# A nanobody against a LytTR family DNA-binding domain

An arginine on an exposed strand marks this site, offering a binder both a positive charge and a long stem to lie against. The target is a LytTR family transcriptional regulator DNA-binding domain-containing protein from Emticicia, possibly represented here by a single domain.

Target sequence: MEANLTIENTLVHVGGRKKLPTRNIINMDADENYTIITMNTGQKIIVATTLKKIEAKVTDFKNFVRVNKSTILNTDYARLHENTFVLPDKRVVEFSRRKWKKFQTTIAQQAS

Starting nanobody: EVQLAESGGGLVEPGGSLRLSCAASGRISSILNAGWGRQAPGKQRELVATIGLFGGTDYVDSVKGRFTISRDNAKNTVYLQMNSLKPEDTAVYYCNANVVLGDGSSYDSWGQGTQVTVSS

Computed backbone of the complex, before any changes:
Amino acid sequence: MEANLTIENTLVHVGGRKKLPTRNIINMDADENYTIITMNTGQKIIVATTLKKIEAKVTDFKNFVRVNKSTILNTDYARLHENTFVLPDKRVVEFSRRKWKKFQTTIAQQAS
Amino acid sequence: EVQLAESGGGLVEPGGSLRLSCAASGRISSILNAGWGRQAPGKQRELVATIGLFGGTDYVDSVKGRFTISRDNAKNTVYLQMNSLKPEDTAVYYCNANVVLGDGSSYDSWGQGTQVTVSS
Repeated sequence: MEANLTIENTLVHVGGRKKLPTRNIINMDADENYTIITMNTGQKIIVATTLKKIEAKVTDFKNFVRVNKSTILNTDYARLHENTFVLPDKRVVEFSRRKWKKFQTTIAQQAS
Repeated sequence: EVQLAESGGGLVEPGGSLRLSCAASGRISSILNAGWGRQAPGKQRELVATIGLFGGTDYVDSVKGRFTISRDNAKNTVYLQMNSLKPEDTAVYYCNANVVLGDGSSYDSWGQGTQVTVSS
């Protein structure tokens, strides 16, 4: 039952020979065949790696959630409101129907 | 409805410590993100520490190394351990939480605040 999957200084390889600290990533957005990664510093990093490939690399970190086709976000930075997350820059990201159902199951398991 | 109750504030000398608590009540299924903000007289409220559902923490630079946020999900409670307190930490401290109720609805709520005064 150890919740040690989110290590504060753990690096993830995101493509383009870049390794980024997981705790500093706010969100990642698909842009055609690229992914735009937004850091907590405000820096945006563009990598030639699809969101699907990055999702596979972050699947062991429970703080990252694939919300829809376009966005993975770090739940540590986002606020849940209905079926949306609100990011620090006030951007609203809506869950796809399937991803919303999956997320609801995840948070229900935490309440027990 | 969801209510957040802060406690643990008070008067302390520079270099001292305080531990703030924030208990969430109501029909709470879970607390997602939580945090502590503070508001000094004549200033805007600022978030100083946050903690995510899975334990990720973040701090503003002025409190790093001195403040520690933690949470007890079984008690629906969030804590702020404040060490090495300075006069500039004097403020009303407010708990903030994004909570999910048993019916699946979610709220972003602030508490009423607790006064922290650091003065010799």

All structures and changes in binding come from computation, not experiment. Numbering runs sequentially along each chain rather than following an antibody scheme. Each mutant is built on, and compared with, the parent sequence, meaning the best design so far.

## CDR2 and the target's loops

With lysine in place of the nanobody's Phe54, predicted affinity falls sharply. In the parent, this CDR2 ring rests against the target's Lys62 and Asn63; the mutant has no reliable pose. Losing a broad aromatic face and bringing a positive charge near Lys62 could both contribute.

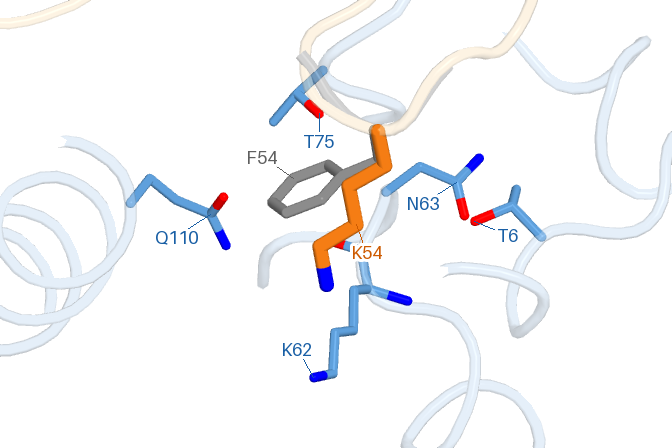
Lysine in place of Phe54, overlaid on the parent pose near Lys62 and Asn63, with the old side chain gray, the new one orange and target residues blue. These views use one predicted model apiece and draw its polar contacts as dashes; the text goes by what most predictions agree on, which may be fewer bonds.

Phenylalanine in place of Leu53 in CDR2, together with glycine in place of Asp108 in CDR3, ranks far worse. Leu53 lies against the target's helical Gln110, and Asp108 forms a salt bridge with the strand arginine, Arg79. The ring may crowd the helix, and glycine cannot pair with a charge, but no dependable complex emerges to separate these effects.

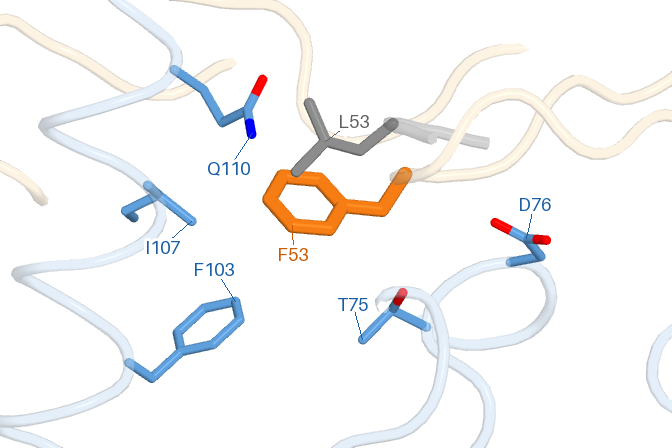
Phenylalanine in place of Leu53, overlaid on the parent pose near the target's Asp76, Ile107 and Gln110.

## CDR3 along the strand

Predicted binding is greatly reduced by aspartate in place of Asn98 combined with asparagine in place of Ser106. Both original CDR3 residues hydrogen-bond to the backbone of the target's Leu80, and Ser106 also reaches that of Glu82. Aspartate lacks a side-chain donor, and asparagine is longer than serine, so either might spoil this geometry; the mutant's placement is uncertain.

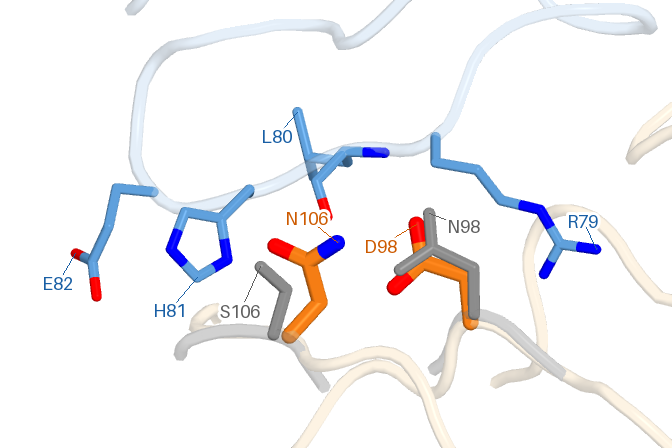
Aspartate in place of Asn98 and asparagine in place of Ser106, overlaid on the parent pose beside the target's Arg79 to Glu82.

The mutant with glutamate in place of Asp58 and leucine in place of Asn98 also ranks far worse. Asp58, in CDR2, only grazes the target's Asn40 and Tyr77, whereas Asn98 lies against Arg79 and Leu80. Leucine keeps roughly that bulk without the hydrogen-bonding amide, a plausible cost, though the unresolved pose leaves glutamate's share unknown.

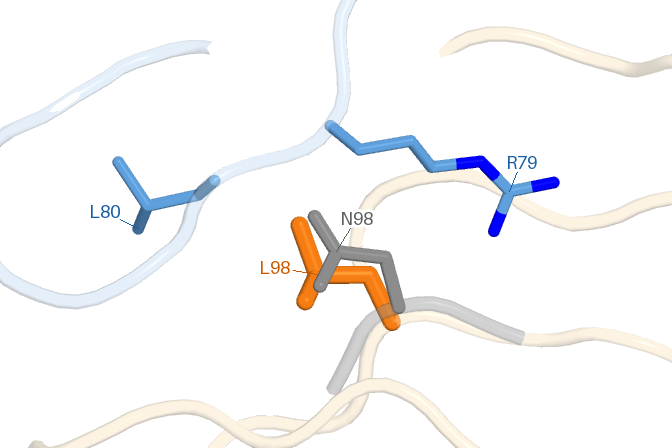
Leucine in place of Asn98, overlaid on the parent pose beside the target's Arg79 and Leu80.

Pairing serine in place of Asn98 with glycine in place of Asp108 is expected to hurt badly. Serine may be too short to reach the target's Leu80 backbone, while glycine removes the salt bridge to Arg79. No convincing pose remains, and the loss belongs to the pair.

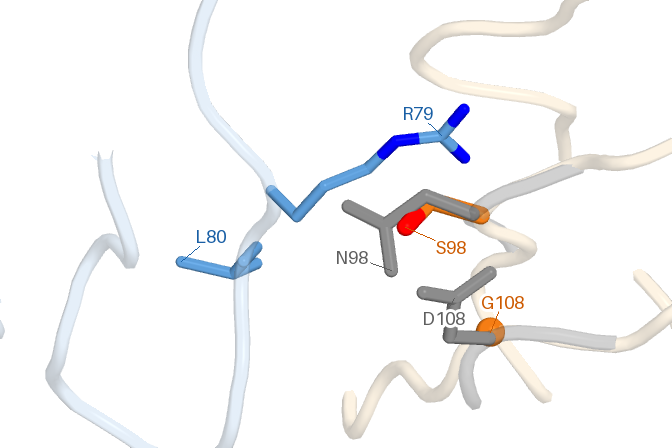
Serine in place of Asn98 and glycine in place of Asp108, overlaid on the parent pose near the target's Arg79 and Leu80.

Serine in place of Ala97 leaves predicted binding essentially unchanged. Either CDR3 side chain merely brushes the target's Arg79, so the hydroxyl seems to add little. The nanobody's Leu32 gains contact with the target's Ile107, but the parent is kept.

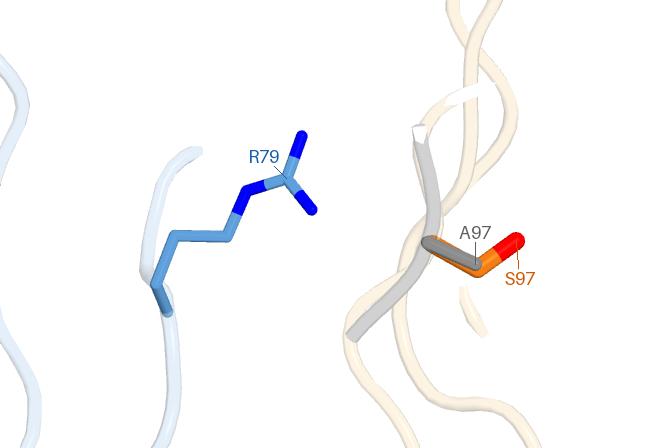
Serine in place of Ala97, near the target's Arg79.

With isoleucine in place of Val100, the mutant ranks about level with its parent. This CDR3 valine touches the target's Ile107, and isoleucine reaches Leu80 as well. The greasy patch apparently accepts either branched side chain, and valine stays.

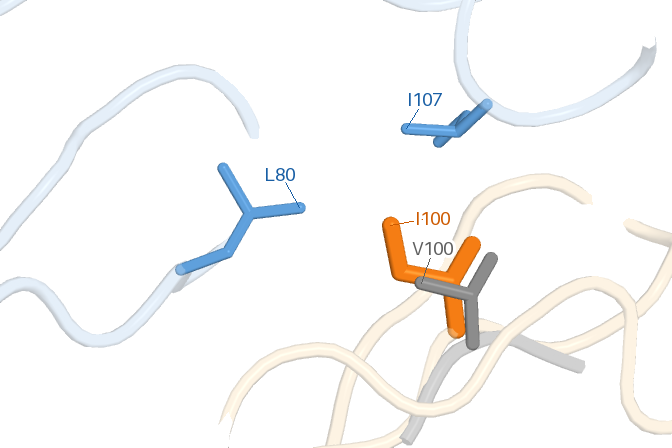
Isoleucine in place of Val100, beside the target's Leu80 and Ile107.

## The flanks of the site

Histidine in place of Ser29 plus leucine in place of Phe54 makes the modelled interface deteriorate severely. Ser29, in CDR1, scarcely reaches the target's Ala111. Leucine preserves hydrophobicity opposite the target's Lys62 and Asn63 but loses the flat ring. That may matter, although the pose is unreliable and histidine could also be responsible.

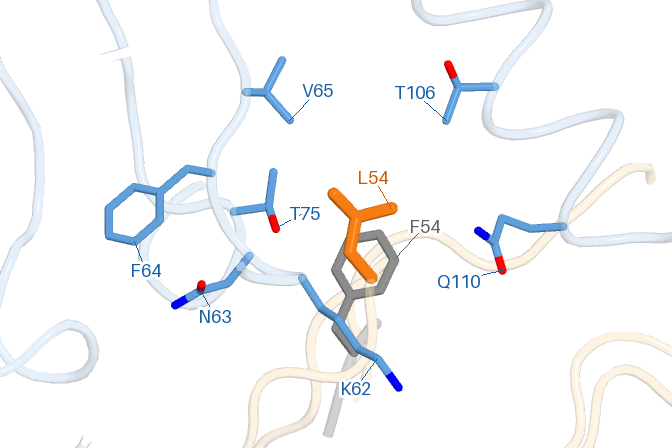
Leucine in place of Phe54, near the target's Lys62, Asn63 and Thr75.

Glutamate in place of Asp108 lowers predicted affinity. It retains the charge that pairs with the target's Arg79, yet yields no trustworthy pose. The salt bridge probably depends on reach as well as charge, and glutamate is a methylene longer.

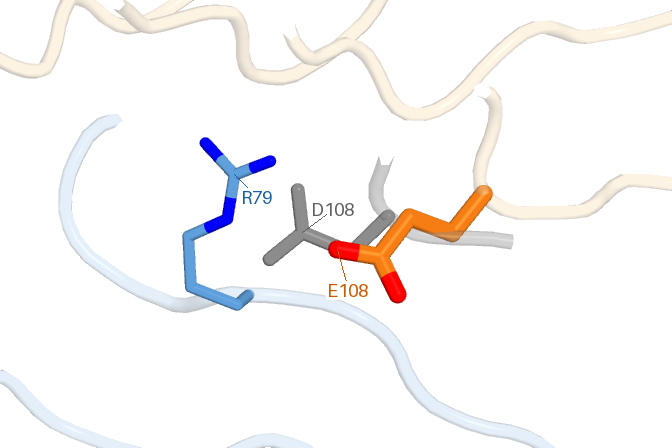
Glutamate in place of Asp108, near the target's Arg79.

Asparagine in place of Phe54 ranks far worse. The small amide offers the target's Lys62 and Asn63 much less surface, and the complex is poorly defined. Since asparagine is neutral, charge repulsion cannot explain every loss here; the missing aromatic ring is the common thread.

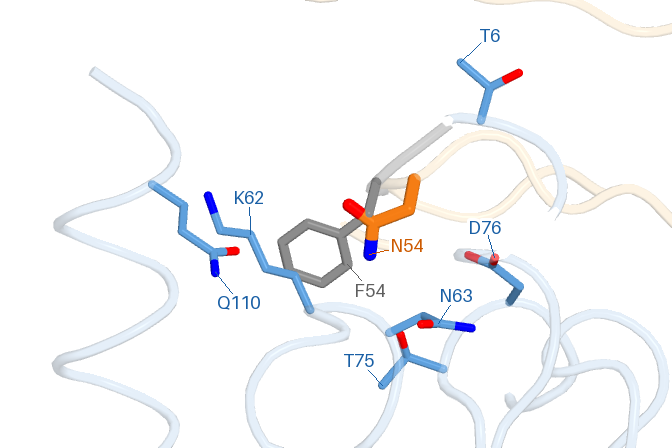
Asparagine in place of Phe54, near the target's Lys62, Asn63 and Asp76.

For proline in place of Asp108, predicted binding is steeply reduced. Proline removes the carboxylate facing the target's Arg79 and constrains the CDR3 backbone, and the mutant finds no secure placement. As with glutamate, the likely problem is losing a precisely positioned charge.

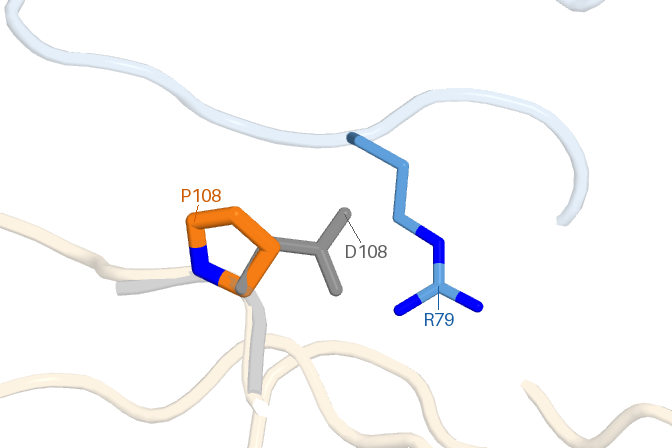
Proline in place of Asp108, overlaid on the parent pose near the target's Arg79.

## The helix and the central loop

With isoleucine in place of Ser30, predicted affinity rises substantially. The CDR1 serine only skims the target's Ile107, whereas isoleucine settles against Gln110 and Ala111. A larger nonpolar side chain presumably covers helix surface that serine leaves exposed. This mutant becomes the parent sequence.

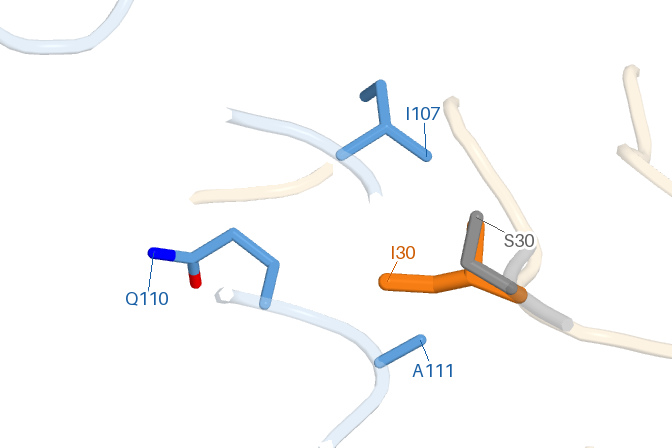
Isoleucine in place of Ser30, beside the target's Ile107, Gln110 and Ala111.

Histidines in place of both Gly52 and Ser106 rank far worse than this new parent. Gly52, in CDR2, sits just within reach of the target's Asp76, while Ser106 bonds to the backbone at Leu80 and Glu82. Either ring could crowd a close approach, but without a credible pose neither can be singled out.

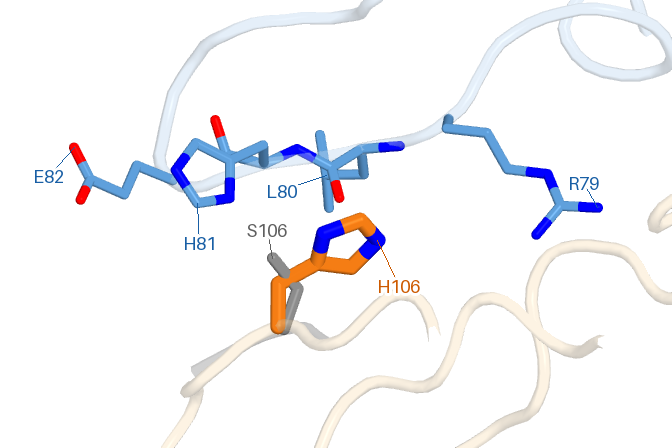
Histidine in place of Ser106, overlaid on the parent pose beside the target's Arg79 to Glu82.

The modelled interface improves with isoleucine in place of Asn33. In the parent, this CDR1 asparagine hydrogen-bonds to the target's Arg79 and to the backbone of Thr75 and Ala78. Isoleucine gives up those bonds and nestles against Asp76, Tyr77, Ala78 and Arg79. Meanwhile the nanobody's Asp58 gains packing on Tyr77, and its Phe54 loses a contact with Gln110. Close nonpolar fit seems to outweigh hydrogen bonds that water could also supply, and the substitution is carried forward.

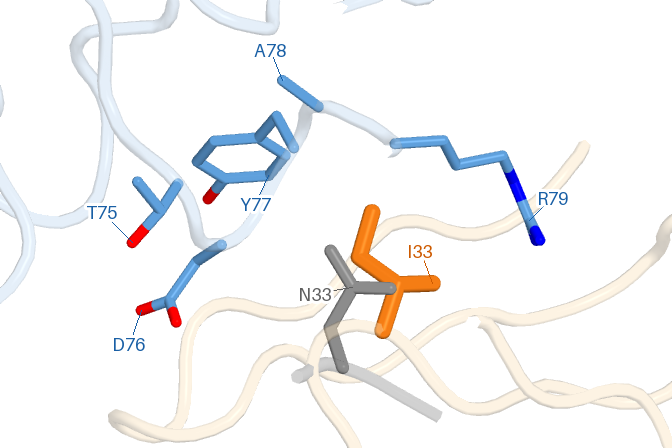
Isoleucine in place of Asn33, beside the target's Thr75 to Arg79.

## Behind the contact surface

Leucine in place of Val99 makes no appreciable difference to predicted binding. Neither CDR3 side chain touches the target consistently, so the added bulk probably has nothing to engage. The parent stands.

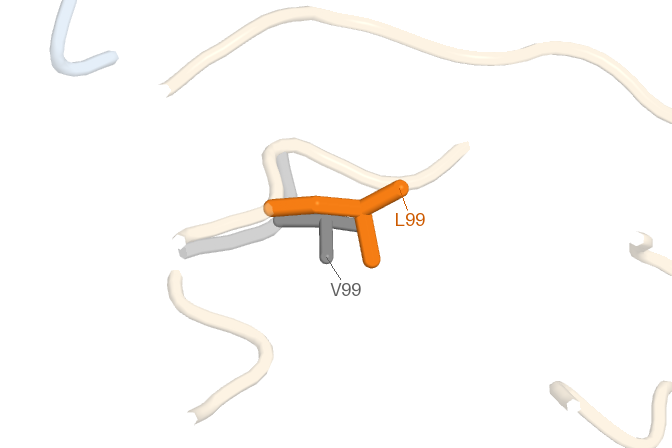
Leucine in place of Val99, with no target residue close enough to draw.

Methionine in place of Ala34, together with tyrosine in place of Leu101, is expected to help. Neither original residue has a lasting target contact; the CDR1 methionine makes none either, and the CDR3 tyrosine just grazes Ile107. The nanobody's Ile30 gains packing on the target's Ile107 and its Val100 on Leu80, while its Leu32 leaves Leu80. The loops may settle differently, but the contacts do not clearly explain the gain or assign it to either substitution. Both are kept.

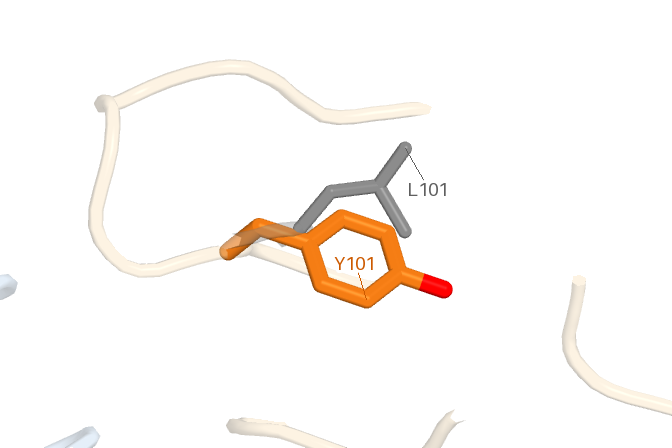
Tyrosine in place of Leu101, with no target residue close enough to draw.

## What the target wants

The best design carries Ile30, Ile33, Met34 and Tyr101. It ranks far better than the starting nanobody, with a confidently modelled interface.

Final nanobody: EVQLAESGGGLVEPGGSLRLSCAASGRISIILIMGWGRQAPGKQRELVATIGLFGGTDYVDSVKGRFTISRDNAKNTVYLQMNSLKPEDTAVYYCNANVVYGDGSSYDSWGQGTQVTVSS

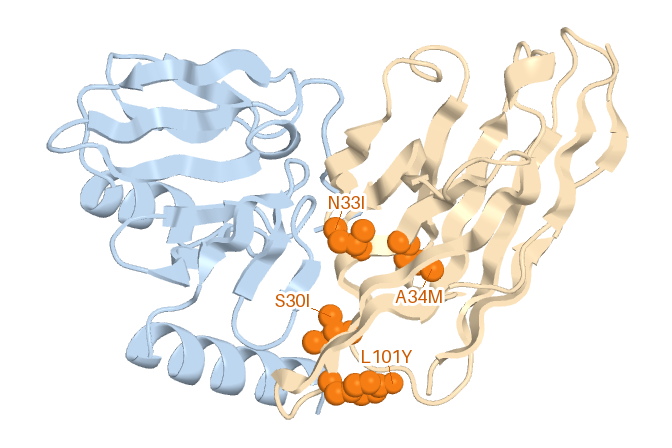
The final complex, with the target pale blue, the nanobody pale orange and the substituted side chains as orange spheres.

The predictions favor branched nonpolar side chains in CDR1: Ile30 against the target's Ile107, Gln110 and Ala111, and Ile33 against its Asp76 to Arg79. In CDR2 they favor aromatic Phe54 against the target's Lys62 and Asn63, while the nanobody backbone from Leu53 to Gly56 hydrogen-bonds to Asp76.

Along the target's strand, the preferred arrangement is polar: the nanobody's Asp108 pairs with Arg79, Asn96 hydrogen-bonds to it, and Asn98 and Ser106 bond to the Leu80 backbone. Those last two look worth keeping, although they are changed only alongside other substitutions. Nanobody position 100 accepts valine or isoleucine, and conservative changes at 97 and 99 offer little. Above all, the predictions argue against trading Phe54 for a charged or small polar residue, and against lengthening Asp108 or removing its charge.